# Tuning a helical minibinder against Flavobacterium immunity protein 50

The binder covers a surface of strands and neighbouring loops on immunity protein 50, which belongs to a Flavobacterium polymorphic toxin system. This surface mixes aliphatic and aromatic side chains with charged ones, and the 66-residue binder lays two helices across it.

Target sequence: MTEKLIENYQDFGDALILNVEYKSNIDLSNNTFKSGISEVILIISCFNRLKENTREIIKIKFSDIEDFRFVKYDRMIMDTYIGKENEFYLIDFDPIISTDKNENWINKKNSNSELSIKFKNLHYEKIE

Starting binder: GLEEEIEAVEKVIFLIIQAIEEIENSPDPDSPVNKIKLFVLRERLEETRAYLKQRQAKLAEQRANQ

Modelled complex:
Amino acid sequence: MTEKLIENYQDFGDALILNVEYKSNIDLSNNTFKSGISEVILIISCFNRLKENTREIIKIKFSDIEDFRFVKYDRMIMDTYIGKENEFYLIDFDPIISTDKNENWINKKNSNSELSIKFKNLHYEKIE
Amino acid sequence: GLEEEIEAVEKVIFLIIQAIEEIENSPDPDSPVNKIKLFVLRERLEETRAYLKQRQAKLAEQRANQ
């Protein structure tokens, strides 16, 4: 699913974050706490780059959350860093943007990102 | 639907213009990274305006067929 998301929406350029939700999913009837039951849900207005830049609203559910950073994020997405390390993906909607030695646009993860998610799995769907 | 999409695209256009102005009014608008940001934003603005025109034409076509 992560690879399919990236193929369709790519850098999420010009996207607008409409909603951010974090669910701890703590079970009060259980005496044990398990890491990885948390979920993050994003609702995003974005262009589908594989469908002639059709504007869509999508819902992304991230599961098996290793790390989640969220500070007030009410601006348009300029670029997105997407990486994989071992079993985790990192998506950073607030990457560091710079230029390489040939003056090409490059990005890298931002340790102070205002919106980033490190996770194992995601599911997404178009919701109009 | 199509009307809501057009409203979202109009907001995107406004935000792109605002981002361009913020960079143009920054202390270092001619830096290599800001030159590339401006180039990309201006291309995105042109593309998004073209998309808006296409969607507005589709809405007018739908209303004419009612």

All structures and outcomes here reflect how a predictive model sees the interface, and none is an experimental measurement. Mutations are always in the binder, and each round is built on and compared with the best design so far.

## Round 1

Changing E to R at position 4, K to E at position 11 and I to L at position 16 is predicted to be beneficial. All lie in the first helix. R4 forms a salt bridge with target E128, where the like-charged glutamate had no lasting contact. Binder L16 keeps target M76 and adds D14, while position 11 largely loses target L16. The new charge pair may explain the gain, though no mutation is tested alone. All three carry forward.

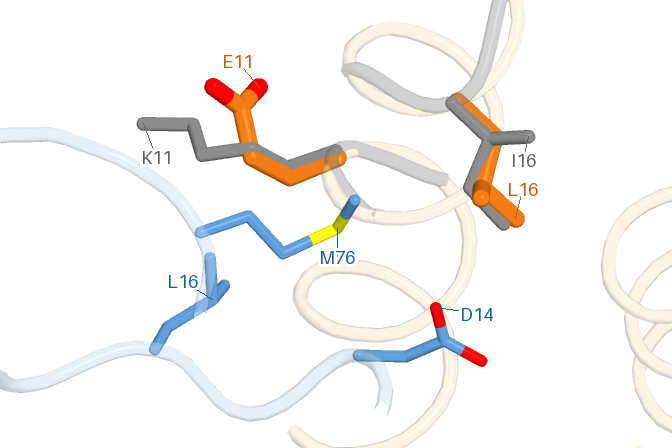
I to L at position 16 and K to E at position 11 beside target D14, L16 and M76, with old side chains gray, new ones orange and target residues blue. The close-ups each come from a single predicted structure, whose polar contacts are dashed; the text counts only contacts that most of the models share.

## Round 2

Together, L to H at position 16, I to Q at position 36 and L to A at position 41 are predicted to be strongly deleterious. The model no longer places the binder reliably. The original residues meet target D14 and M76, T99 and W105, and M78, respectively, so polar or smaller replacements probably strip away hydrophobic contact.

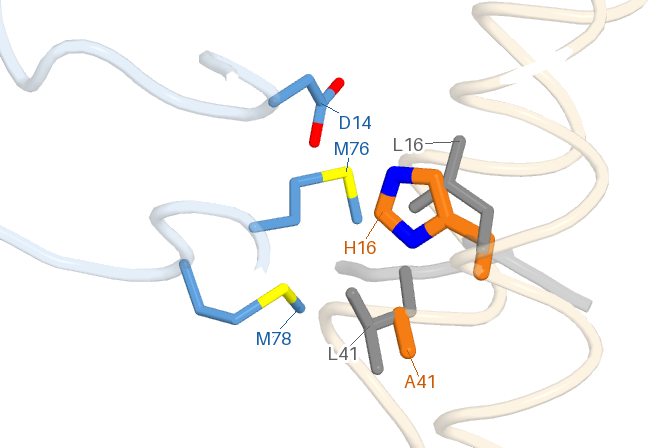
L to H at position 16 and L to A at position 41, with target D14, M76 and M78.

## Round 3

Combining E to K at position 5, K to L at position 37 and Y to L at position 51 is predicted to be highly deleterious, leaving the docking uncertain. Lysine at position 5 could repel target R55. The other mutations remove K37, which lies along target M78, I97 and W105, and Y51, which hydrogen-bonds to the backbone of target R55.

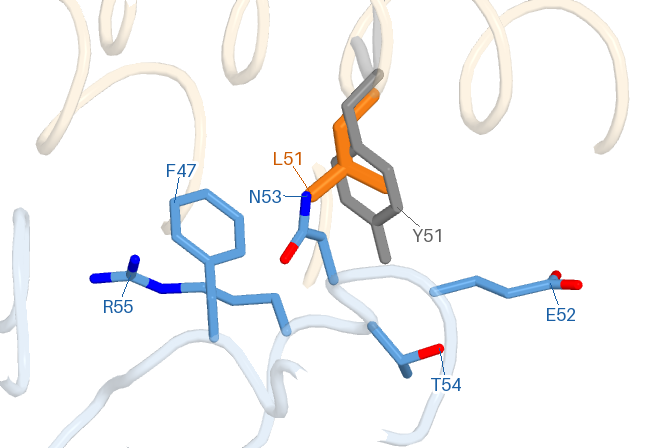
Y to L at position 51, overlaid on the earlier design's pose, with target F47, N53 and R55.

## Round 4

The set of E to K at position 5, A to V at position 8, L to V at position 15 and V to I at position 40 is predicted to be strongly deleterious. No dependable arrangement emerges. Besides the charge reversal near target R55, valine favors helices less than alanine or leucine does, and isoleucine may crowd target W105.

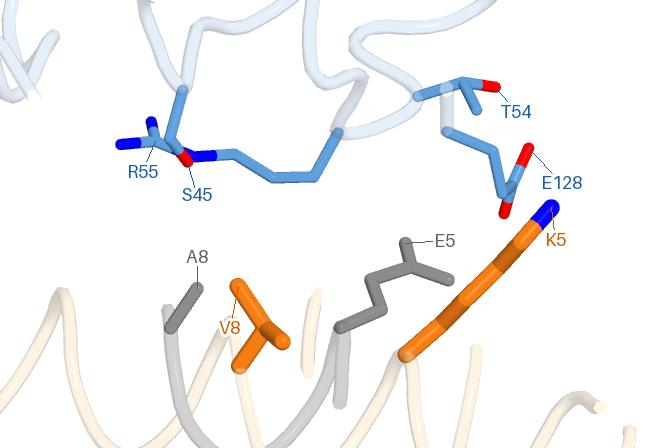
E to K at position 5 and A to V at position 8, with target S45, R55 and E128.

## Round 5

On its own, T to Y at position 48 is predicted to be severely deleterious, and the binder's placement becomes unreliable. In the second helix, T48 only grazes target D14 and F47. Light contact need not mean spare room, and the ring probably does not fit.

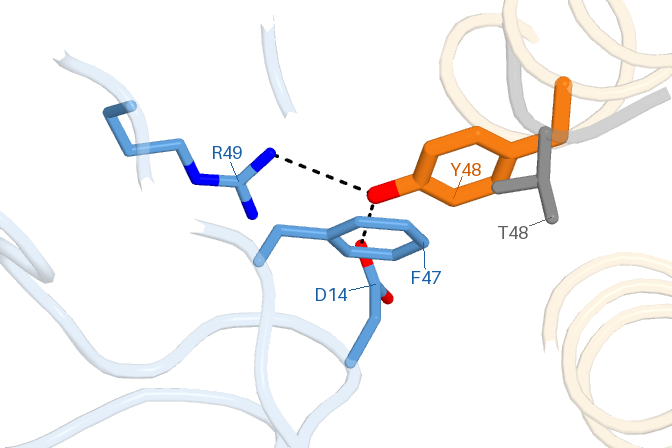
T to Y at position 48, with target D14, F47 and R49.

## Round 6

The single mutation V to Y at position 9 is predicted to be beneficial. Valine rests against target R55, whereas tyrosine reaches target F47 and hydrogen-bonds to the backbone of N53. Binder E5 gains a hydrogen bond to the R55 backbone, while binder Y51 loses its own and leaves F47. An aromatic ring with a polar tip appears to suit this patch, and Y9 is kept.

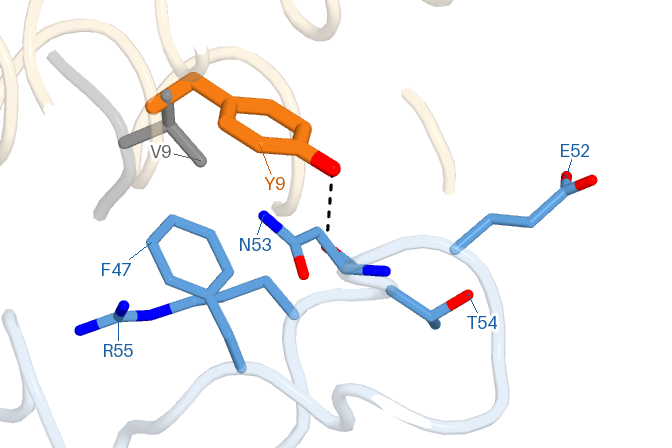
V to Y at position 9, with target F47, N53 and R55.

## Round 7

Introducing R to Y at position 4, A to Q at position 8 and E to Q at position 47 is predicted to be deleterious. Y4 touches target I57 but gives up the salt bridge to E128, and binder E5 loses its hydrogen bond to target R55. New hydrogen bonds, from Q8 to target S45 and from Y51 to target N53, apparently do not compensate. Position 47 makes little contact either way.

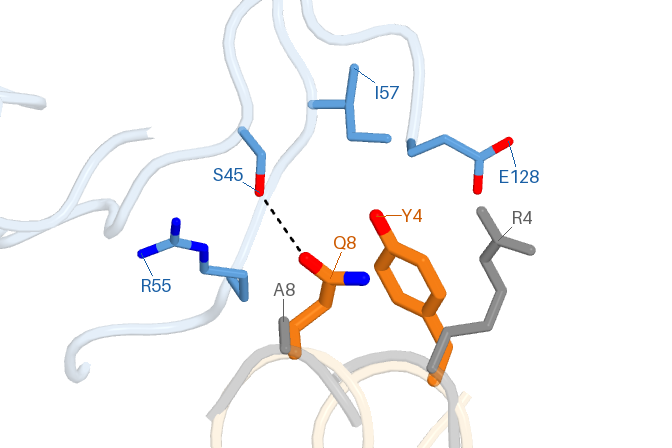
A to Q at position 8 and R to Y at position 4, with target S45, R55, I57 and E128.

## Round 8

With R to N at position 44, E to G at position 47 and Y to Q at position 51, the change is predicted to be strongly deleterious. The complex loses its defined geometry. R44 bridges target D11 and D14 and hydrogen-bonds to the M78 backbone, a network that short, neutral asparagine is unlikely to reproduce. Glycine may also loosen the second helix.

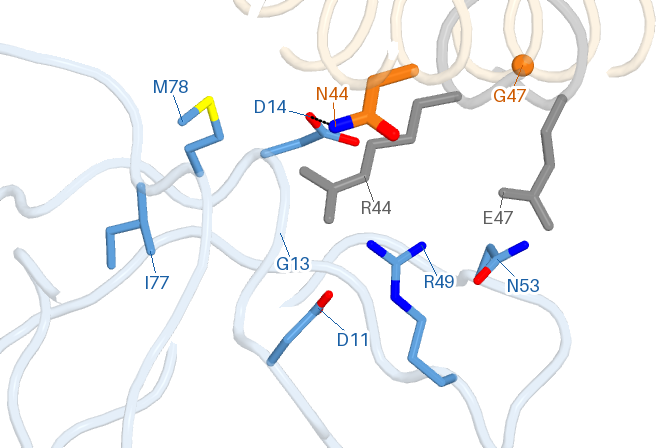
R to N at position 44 and E to G at position 47, with target D11, D14, R49 and M78.

## Round 9

Making V to F at position 12, L to F at position 15 and L to I at position 16 is predicted to be highly deleterious, with no trustworthy docking. V12 sits against target D14 and F47, where a ring may be too large, and both leucines touch target M76. Isoleucine at position 16 is compatible with docking in the starting design, which casts suspicion on the phenylalanines.

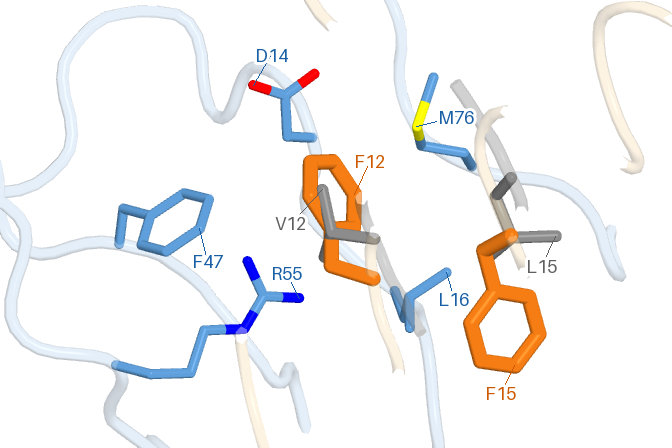
V to F at position 12 and L to F at position 15, with target D14, L16, F47 and M76.

## Round 10

The combination of R to N at position 4, Y to A at position 9, L to V at position 15 and L to F at position 16 is predicted to be severely deleterious. The binder finds no settled position. Losing the side chains that reach target E128 and F47 could be responsible, as could reshaping the contact with M76.

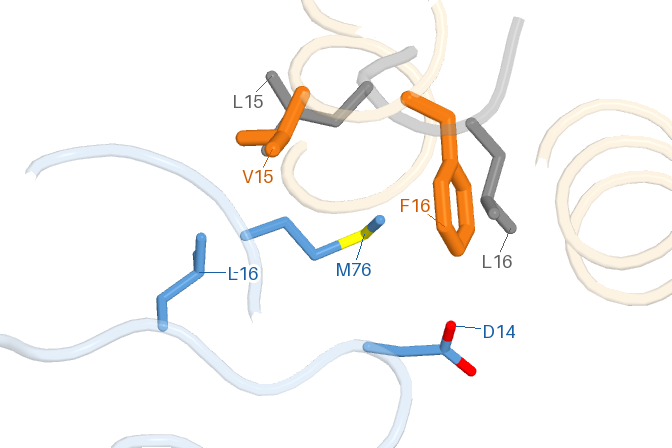
L to V at position 15 and L to F at position 16, with target D14, L16 and M76.

## Round 11

Taken together, A to L at position 8, Y to V at position 9 and F to V at position 39 are predicted to be beneficial. L8 reaches target I57, plausibly adding hydrophobic contact that alanine cannot make. V9 returns to target R55 and binder Y51 regains target F47, so the earlier advantage of Y9 seems to depend on its neighbours. Position 39 stays off the interface. This becomes the best design so far.

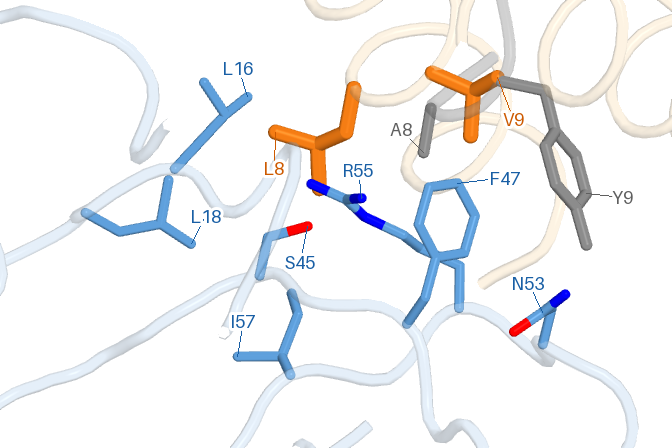
Y to V at position 9 and A to L at position 8, with target F47, N53, R55 and I57.

## Round 12

Changing L to G at position 8, K to E at position 37 and E to V at position 46 is predicted to be strongly deleterious, and the docking becomes doubtful. Glycine removes the side chain meeting target I57. Glutamate probably matches target M78, I97 and W105 less well than lysine's long aliphatic stem.

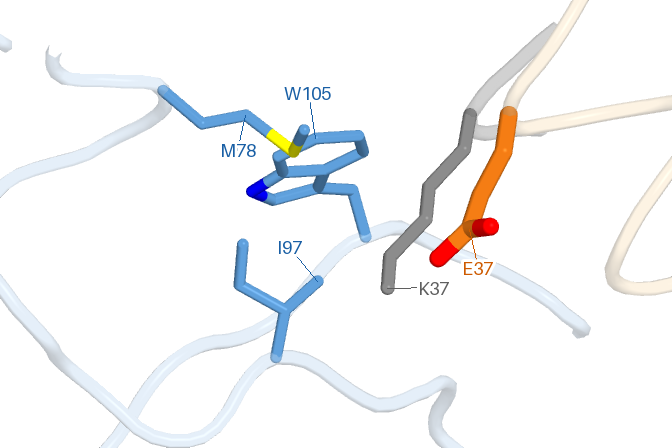
K to E at position 37, overlaid on the earlier design's pose, with target M78, I97 and W105.

## Round 13

The trio of L to H at position 16, R to Y at position 44 and T to L at position 48 is predicted to be highly deleterious. No reliable complex results. Tyrosine cannot form salt bridges with target D11 and D14, histidine brings polarity to M76, and position 48 again grows. Any of these could contribute.

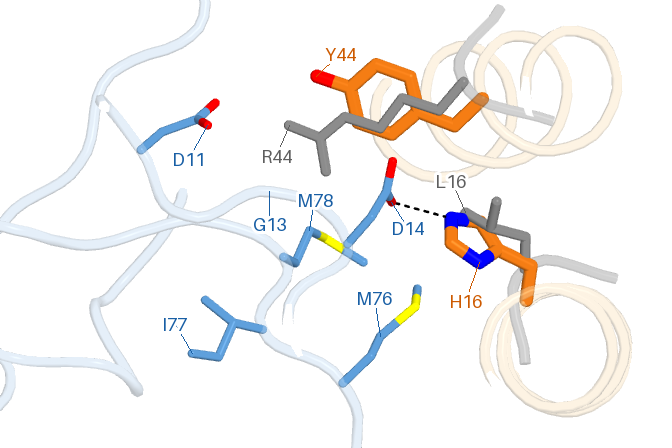
R to Y at position 44 and L to H at position 16, with target D11, D14, M76 and M78.

## Round 14

Combining F to R at position 14, L to W at position 15, E to V at position 46 and E to K at position 47 is predicted to be beneficial. Where leucine touches only target M76, W15 spreads across the loop of D74, R75 and M76. Binder R4 also settles against target I57. The other mutated positions make no persistent target contact, so the broad indole is the likeliest contributor, though it is not isolated. All four are retained.

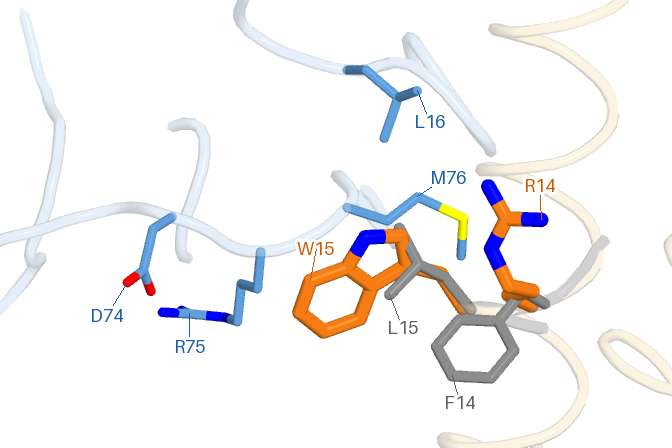
L to W at position 15 and F to R at position 14, with target D74, R75 and M76.

## Round 15

Jointly, E to R at position 5, L to W at position 8, V to I at position 33 and L to K at position 41 are predicted to be severely deleterious. The binder's orientation is unresolved. Positive charges arrive beside target R55 and M78, and tryptophan may overfill the space by target S45 and I57.

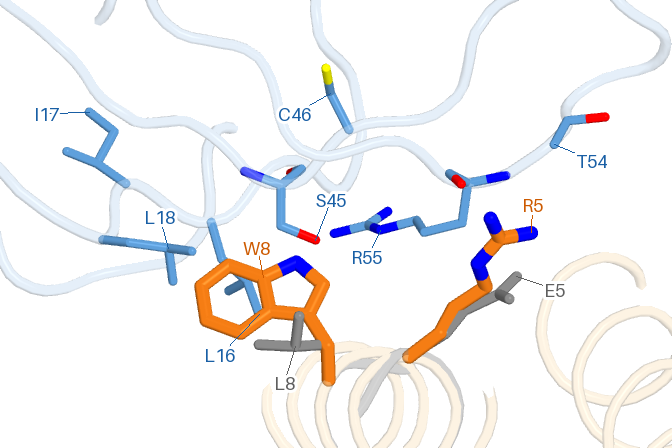
L to W at position 8 and E to R at position 5, overlaid on the earlier design's pose, with target L16, S45 and R55.

## Round 16

Applying E to R at position 11, V to L at position 33 and R to Q at position 44 is predicted to be strongly deleterious. The binder still docks, and L33 adds target T99 to I97 and S98. However, Q44 merely touches target D14, without the salt bridges or the M78 hydrogen bond, which is probably the main cost. Position 11 also loosens from target L16, and binder K37 leaves target I97.

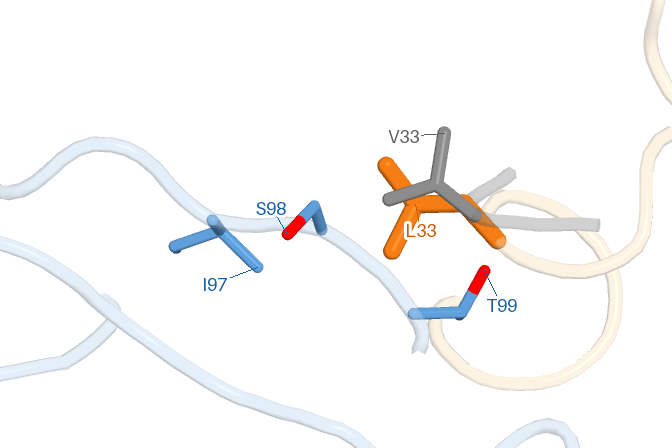
V to L at position 33, with target I97, S98 and T99.

## What this target wants

The best design overall comes from round 14. Its modelled interface is confident, and it is predicted to be a large improvement on the start.

Final binder: GLEREIELVEEVIRWLIQAIEEIENSPDPDSPVNKIKLVVLRERLVKTRAYLKQRQAKLAEQRANQ

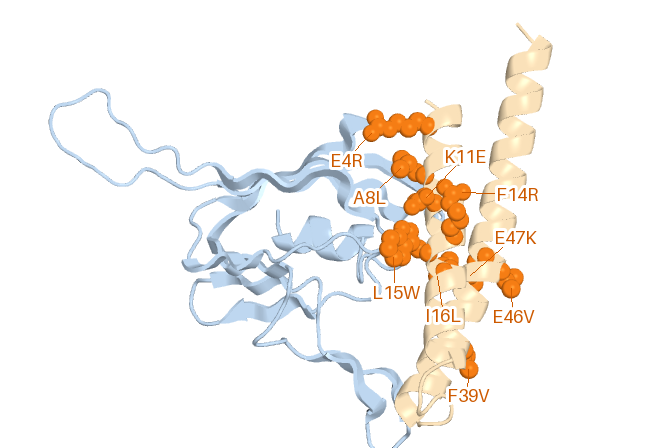
The final complex, with the target pale blue, the binder pale orange and side chains that differ from the start as orange spheres.

On the first helix, the predictions favor arginine at position 4 for target E128, glutamate at 5 beside R55, and leucine at 8 against S45 and I57. They favor valine at 12 by target D14 and L16, with tryptophan at 15 and leucine at 16 over M76. Position 9 accepts valine or tyrosine, depending on context.

On the second helix, they favor arginine at 44 for target D11 and D14, and tyrosine at 51 for F47 and the R55 backbone. Binder V33, I36, V40, L41 and the stem of K37 supply nonpolar cover for target M78, I97 and W105.

The predictions disfavor tyrosine at position 48, the only setback traced to a single mutation. Less directly, they argue against replacing R44, putting positive charge at 5, making the hydrophobic contacts polar, and placing bulky rings at 8 or 12.